# Side-chain swaps in a minibinder against a stress-response A/B barrel protein

The target is a bacterial stress-response A/B barrel domain-containing protein. Its binding site combines helices, a proline-containing loop and neighbouring strands, and a 93-residue minibinder meets this surface with its helices 2 and 4.

Target sequence: MTATAEEILMVCWALNEPEDEDQVRELTSAIEGQSEIPGVLTIEHGPRTKRVDWEGPDNQFDYAMVLTFDNFDSVRKYPPHPIHQHLVATIQRLGSDIRGFWIDPVRSCPPIRSVF

Starting binder sequence: MDDEVRALFAGLGMPEEEYRQHYNAAEVGFNNLLASRGINLSPDDARRVQDALLRRPLRRARSADQAVIAILEFMLQGFSEASLQEEIRRHAQ

All structures and binding changes described here are computational predictions, not experimental observations. Each mutant is built from and compared with the reference, meaning the best design so far, which is initially the starting binder. Swaps always refer to binder residues.

## The proline loop and the aromatic patch

The mutant carrying Q21M and A25G in helix 2 is predicted to bind more weakly. In the reference, binder Q21 grazes target P80, and binder A25 rests against target P80 and Q85. The mutant cannot be placed reliably on the target. Glycine may cost both packing and helix stability, but its effect cannot be separated from that of the methionine.

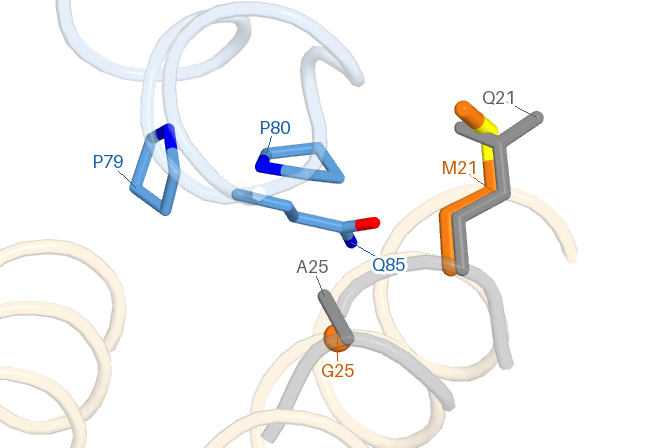
Swaps A25G and Q21M near target P79, P80 and Q85, with old side chains in gray, new ones in orange and target residues in blue. In every panel, a dashed line is a polar contact in that particular model; a bond that most other predictions lack is treated as absent in the text.

L72F, in helix 4, is predicted to improve binding. The leucine contacts target Y78, P79 and W102. Phenylalanine keeps these partners and also reaches target L9 and H84, while binder M75 loses contact with that histidine. The larger, flat ring probably fills this aromatic-rich patch more completely. This mutant becomes the reference.

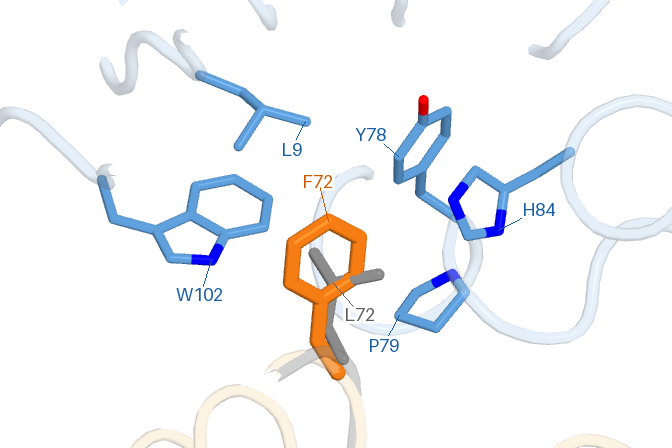
Swap L72F among target L9, Y78, P79, H84 and W102.

## Target R76, Q92 and their neighbours

With N32S in helix 2 and A64S in helix 4, the design is predicted to bind more tightly. Binder N32 only brushes target A89 and Q92, as binder A64 does target R76. The new serines form hydrogen bonds, S32 with target Q92 and S64 with target R76. The backbones of binder L33 and M75 also bond to target Q92, and M75 regains its contact with target H84. Small hydroxyl groups seem to suit these polar partners, although neither swap can take sole credit. Both are carried forward.

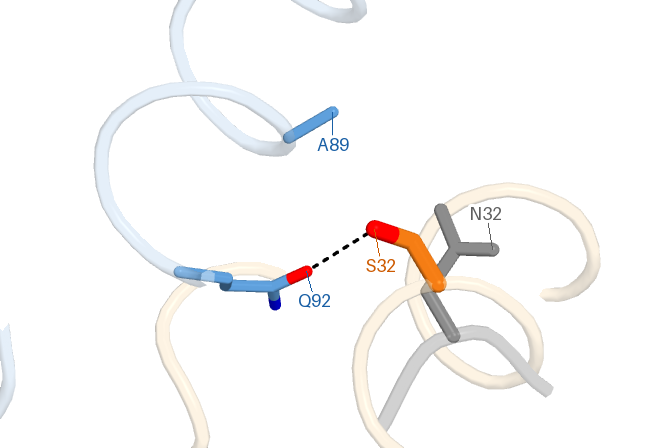
Swap N32S beside target A89 and Q92.

Combining E18S in helix 2 with D65S in helix 4 is predicted to impair binding severely. Both acids form salt bridges with target R76 in the reference. Binder S18 has no lasting contact, while binder S65 stays against target F72 and hydrogen-bonds to the arginine. A neutral hydroxyl is probably a poor substitute for the negative charges around R76.

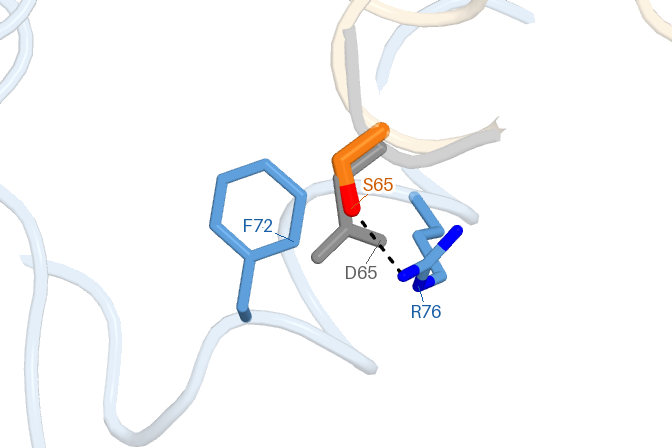
Swap D65S with target F72 and R76.

The H22V and S64I mutant is predicted to bind more weakly. Binder H22, in helix 2, hydrogen-bonds to the backbone of target R76 and lies against target P79 and P80, whereas valine retains only P80. Binder I64 touches the arginine but cannot form the serine's hydrogen bond, and the salt bridge from binder D65 disappears too. Nonpolar contact apparently does not repay these polar losses.

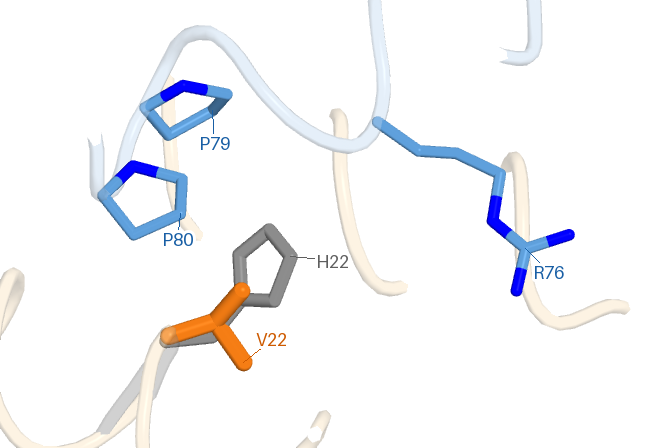
Swap H22V next to target R76, P79 and P80.

E18Q alone is predicted to impair binding. Glutamine is about the size of glutamate but uncharged, and the salt bridge to target R76 gives way to no stable contact. Binder S64 also loses its hydrogen bond to that arginine. This suggests that the charge at position 18 matters, perhaps partly by holding R76 in place for other partners.

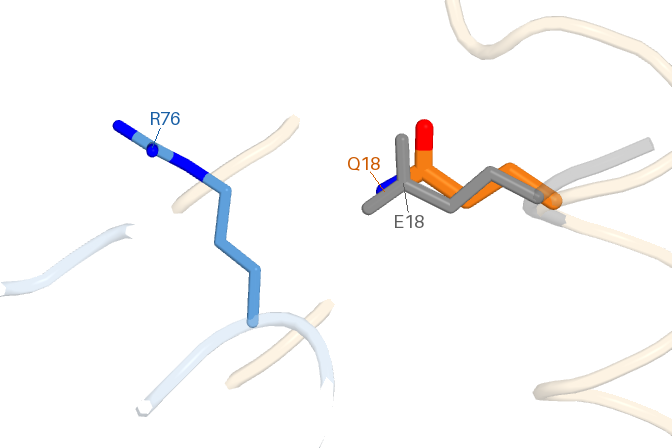
Swap E18Q and target R76.

Weaker binding is predicted for D65T. Threonine preserves the aspartate's contact with target F72 but cannot form its salt bridge with target R76. Because the packing survives, the missing charge is the likely cause.

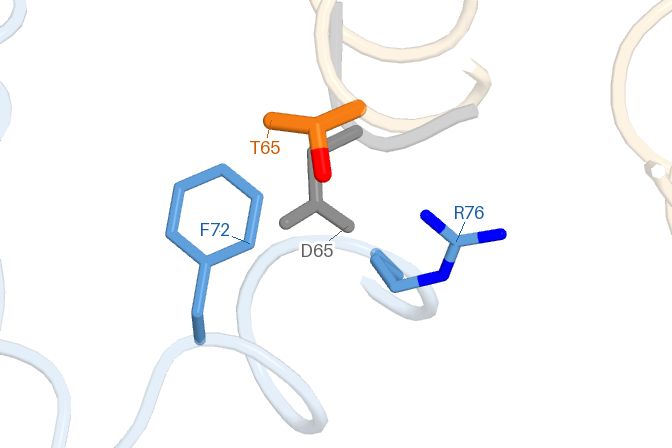
Swap D65T alongside target F72 and R76.

Together, H22I and S32N are predicted to impair binding. Isoleucine keeps target P80 but loses the histidine's contact with target P79 and its bond to the R76 backbone. Restoring asparagine at binder position 32 leaves only glancing contact with target A89 and Q92, and the Q92 hydrogen bonds from both binder S32 and the L33 backbone are gone. Either set of losses could account for the result.

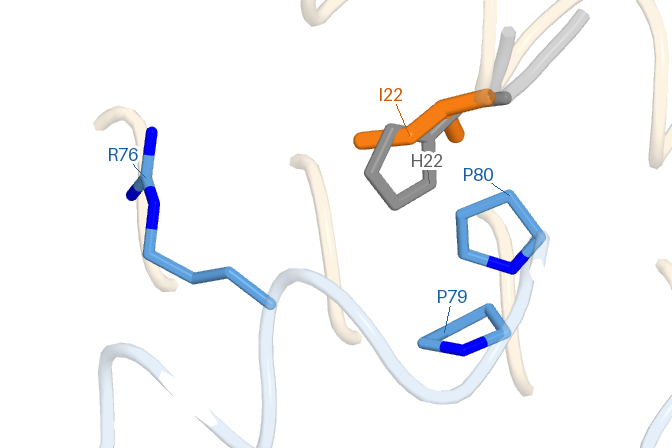
Swap H22I near target R76, P79 and P80.

## The packed faces of helices 2 and 4

The V68K mutant is predicted to bind far more weakly. Binder V68, in helix 4, nestles against target R76 and P79, and with lysine there the model finds no dependable binding arrangement. A long, positively charged side chain plausibly both crowds this spot and repels the arginine.

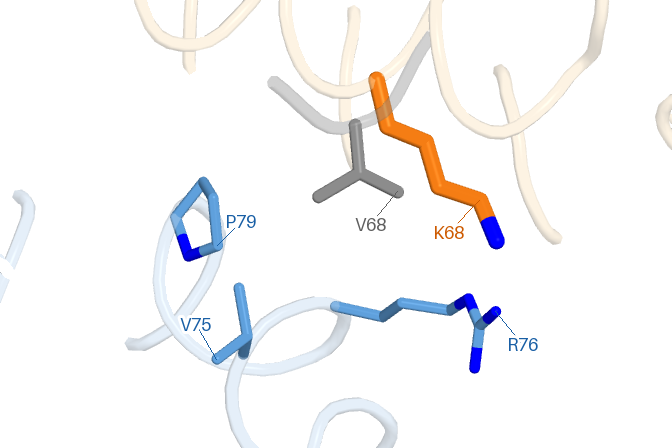
Swap V68K with target V75, R76 and P79.

Pairing A25M with S64N is predicted to impair binding greatly. In the reference, binder A25 sits against target P80 and Q85, and binder S64 bonds to target R76. The mutant complex is too uncertain to show what replaces these contacts. Methionine may be too large for the alanine's space, though asparagine could also disturb the bonding around R76.

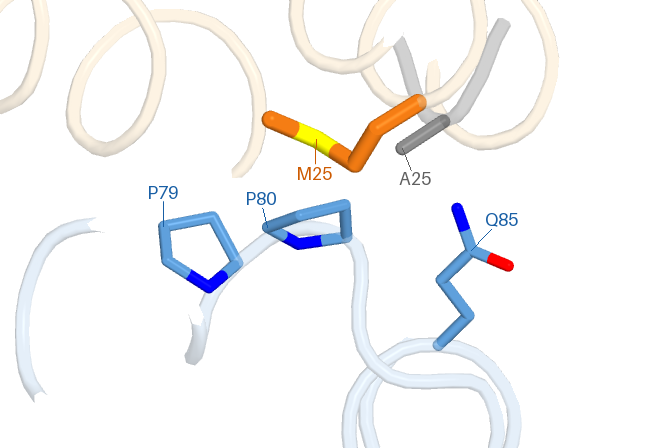
Swap A25M beside target P79, P80 and Q85.

Much weaker binding is predicted for G29N with V68Q. Binder G29, in helix 2, lies just within reach of target Q92, while binder V68 supplies nonpolar contact with target R76 and P79. No trustworthy placement emerges for the mutant. The result fits a preference for a compact hydrophobic residue at position 68, but added bulk at position 29 may contribute.

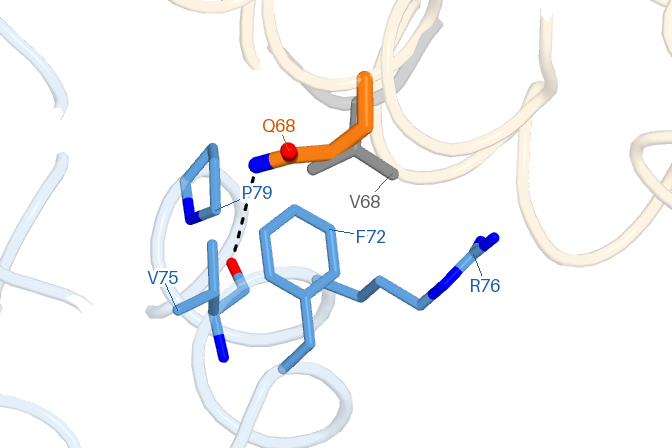
Swap V68Q among target F72, V75, R76 and P79.

M75F, in helix 4, is predicted to impair binding. Methionine lies against target P79 and H84, and its backbone bonds to target Q92. Phenylalanine exchanges all of this for contact with target V88. Elsewhere, binder L76 gains target G100 and binder V68 loses target P79. The rigid ring seems unable to follow the path of the flexible methionine and may shift the neighbouring packing.

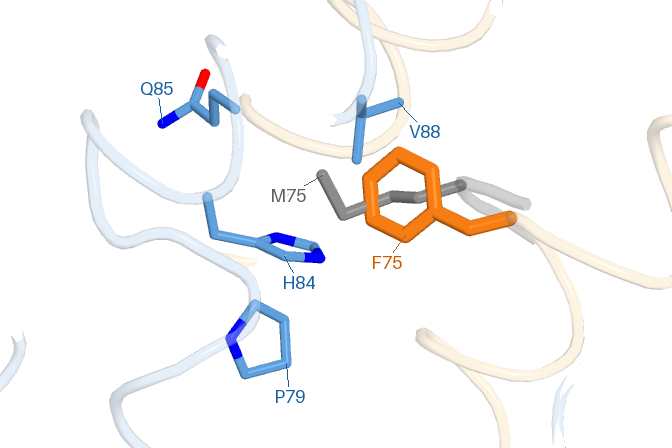
Swap M75F with target P79, H84, Q85 and V88.

The helix 2 mutant with G29T and L33Q is predicted to bind more weakly. Threonine skims target V88 and Q92, adding little to the glycine's faint contact, and binder position 33 loses its backbone hydrogen bond to Q92. Binder S32 also loses its bond to Q92, and binder M75 parts from target H84. Since glutamine has the same backbone as leucine, a change in local positioning is a plausible explanation.

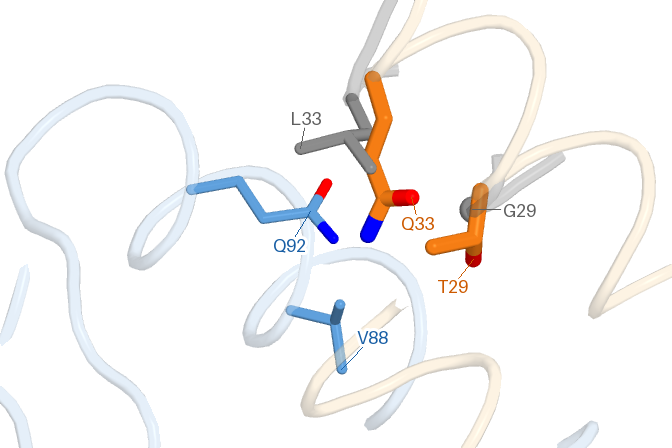
Swaps G29T and L33Q near target V88 and Q92.

H22D combined with A25T is predicted to impair binding sharply. Both original residues rest on the target's proline loop, and the histidine also bonds to the backbone of target R76. How the mutant would dock is unresolved. Aspartate lacks the ring's reach and packing surface, and branched threonine may crowd the loop, so either swap could be responsible.

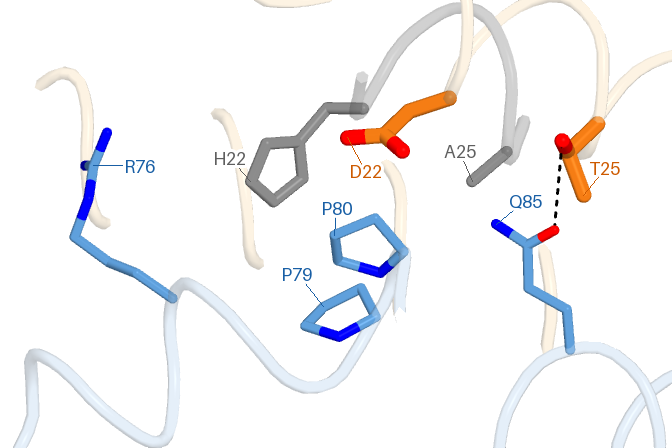
Swaps A25T and H22D beside target R76, P79, P80 and Q85.

L76N, in helix 4, is predicted to leave binding about unchanged. Asparagine contacts target I98 on a strand, as leucine does, although the backbone of binder M75 loses its bond to target Q92. This position apparently does not require a hydrophobic side chain. The reference keeps its leucine.

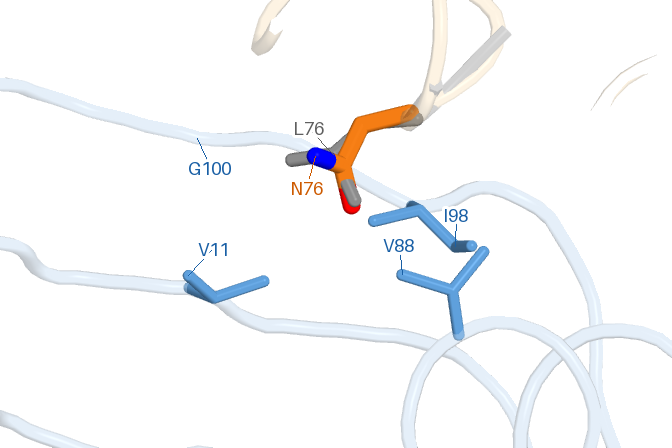
Swap L76N with target V11, V88, I98 and G100.

## The target helices flanking the loop

With S36Q in helix 2 and S64E in helix 4, the design is predicted to bind far more weakly. Glutamine turns a marginal contact with target Q92 into fuller packing, and glutamate replaces the serine's hydrogen bond to target R76 with packing and a salt bridge. However, the backbones of binder L33 and M75 lose their bonds to target Q92, and M75 leaves target H84. The longer side chains may gain local contacts at the expense of the wider fit, though the contacts do not fully explain so large a drop.

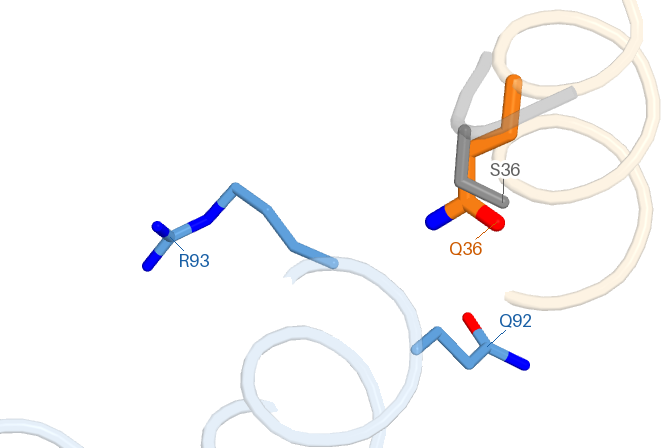
Swap S36Q next to target Q92 and R93.

E18R is predicted to impair binding severely. The glutamate's salt bridge with target R76 vanishes, the new arginine finds no steady partner, and binder S64 loses its bond to R76. Reversing the charge costs more than neutralising it with glutamine, consistent with repulsion between the arginines.

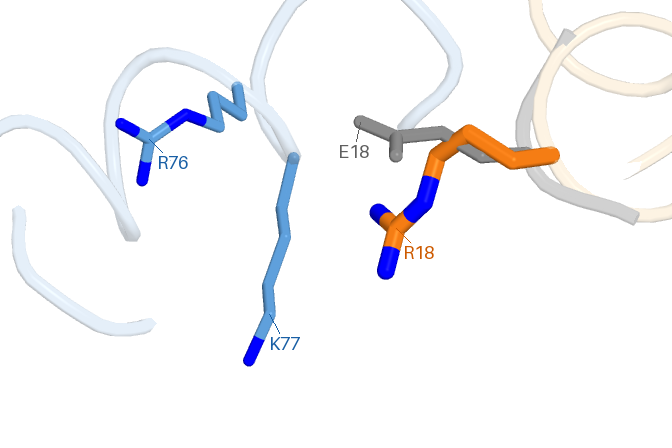
Swap E18R near target R76 and K77.

The mutant carrying Q21A and M75Q is predicted to bind more tightly. Alanine maintains the contact that binder Q21 makes with target P80 in the reference. Binder Q75 keeps the methionine's packing against target P79 and its backbone bond to target Q92, and it now hydrogen-bonds to target H84 and the P79 backbone. Binder F72 loses contact with that proline. Glutamine probably suits position 75 because it adds a polar tip to a flexible chain of similar length, although neither swap is tested alone. Both enter the reference.

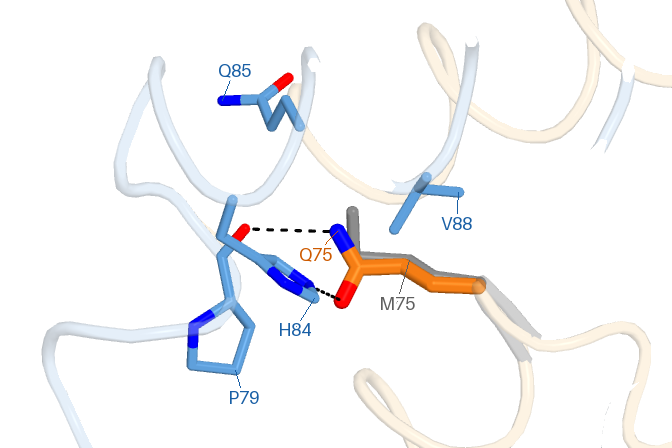
Swap M75Q among target P79, H84, Q85 and V88.

E18D together with A25I is predicted to impair binding greatly. In the reference, binder E18 pairs with target R76 and binder A25 touches target P80. The mutant has no reliable modelled position. Aspartate retains the charge but may be too short, while isoleucine may be too bulky beside the loop.

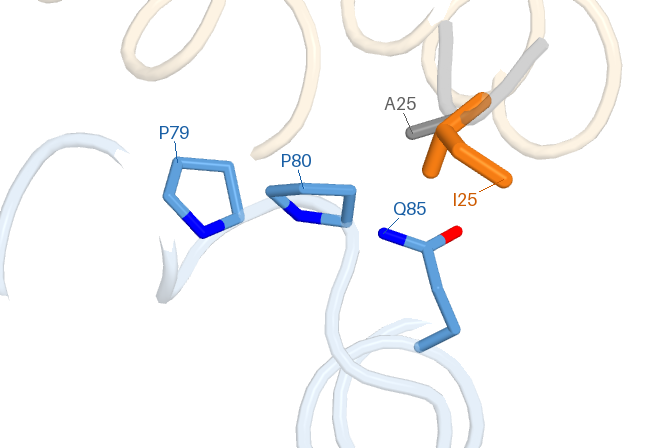
Swap A25I with target P79, P80 and Q85.

## The whole interface

The best design of the series carries Q21A, N32S, A64S, L72F and M75Q. It is predicted to bind far more tightly than the starting binder, and its interface is modelled with confidence.

Final binder sequence: MDDEVRALFAGLGMPEEEYRAHYNAAEVGFNSLLASRGINLSPDDARRVQDALLRRPLRRARSSDQAVIAIFEFQLQGFSEASLQEEIRRHAQ

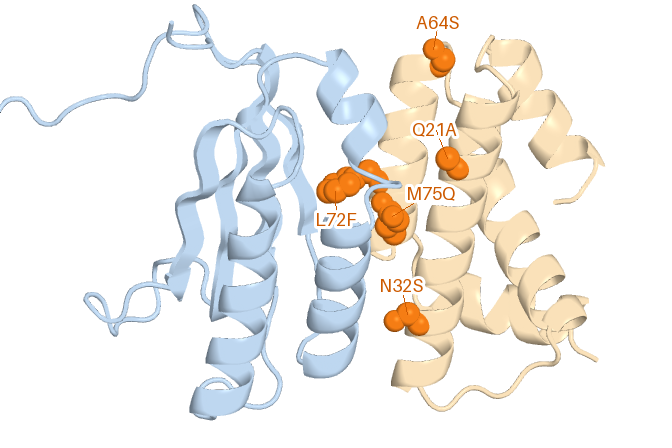
The final complex, with the target in pale blue, the binder in pale orange and side chains that differ from the start as orange spheres.

The predictions favor a binder that surrounds target R76 with negative charge and hydrogen bonds. Binder E18 and D65 supply salt bridges, S64 adds a small hydroxyl, and H22 bonds to the arginine's backbone while covering the proline loop. Neutralising either acid is unfavorable, and a positive charge at binder position 18 or 68 is especially so.

For packing, they favor compact V68 on the binder and an aromatic ring at position 72 against target L9, Y78, H84 and W102. Binder I69 contacts target F72 and W102 but is never varied, and binder position 76 tolerates asparagine. Alanine appears to suit binder position 25, since every mutant that changes it loses a reliable fit, although each also carries another swap.

Near target H84 and Q92, the predictions favor serine at binder position 32 and a flexible, hydrogen-bonding glutamine at position 75, both on the evidence of paired swaps. They argue against phenylalanine at position 75, and against larger side chains that gain a local contact while breaking the surrounding hydrogen bonds.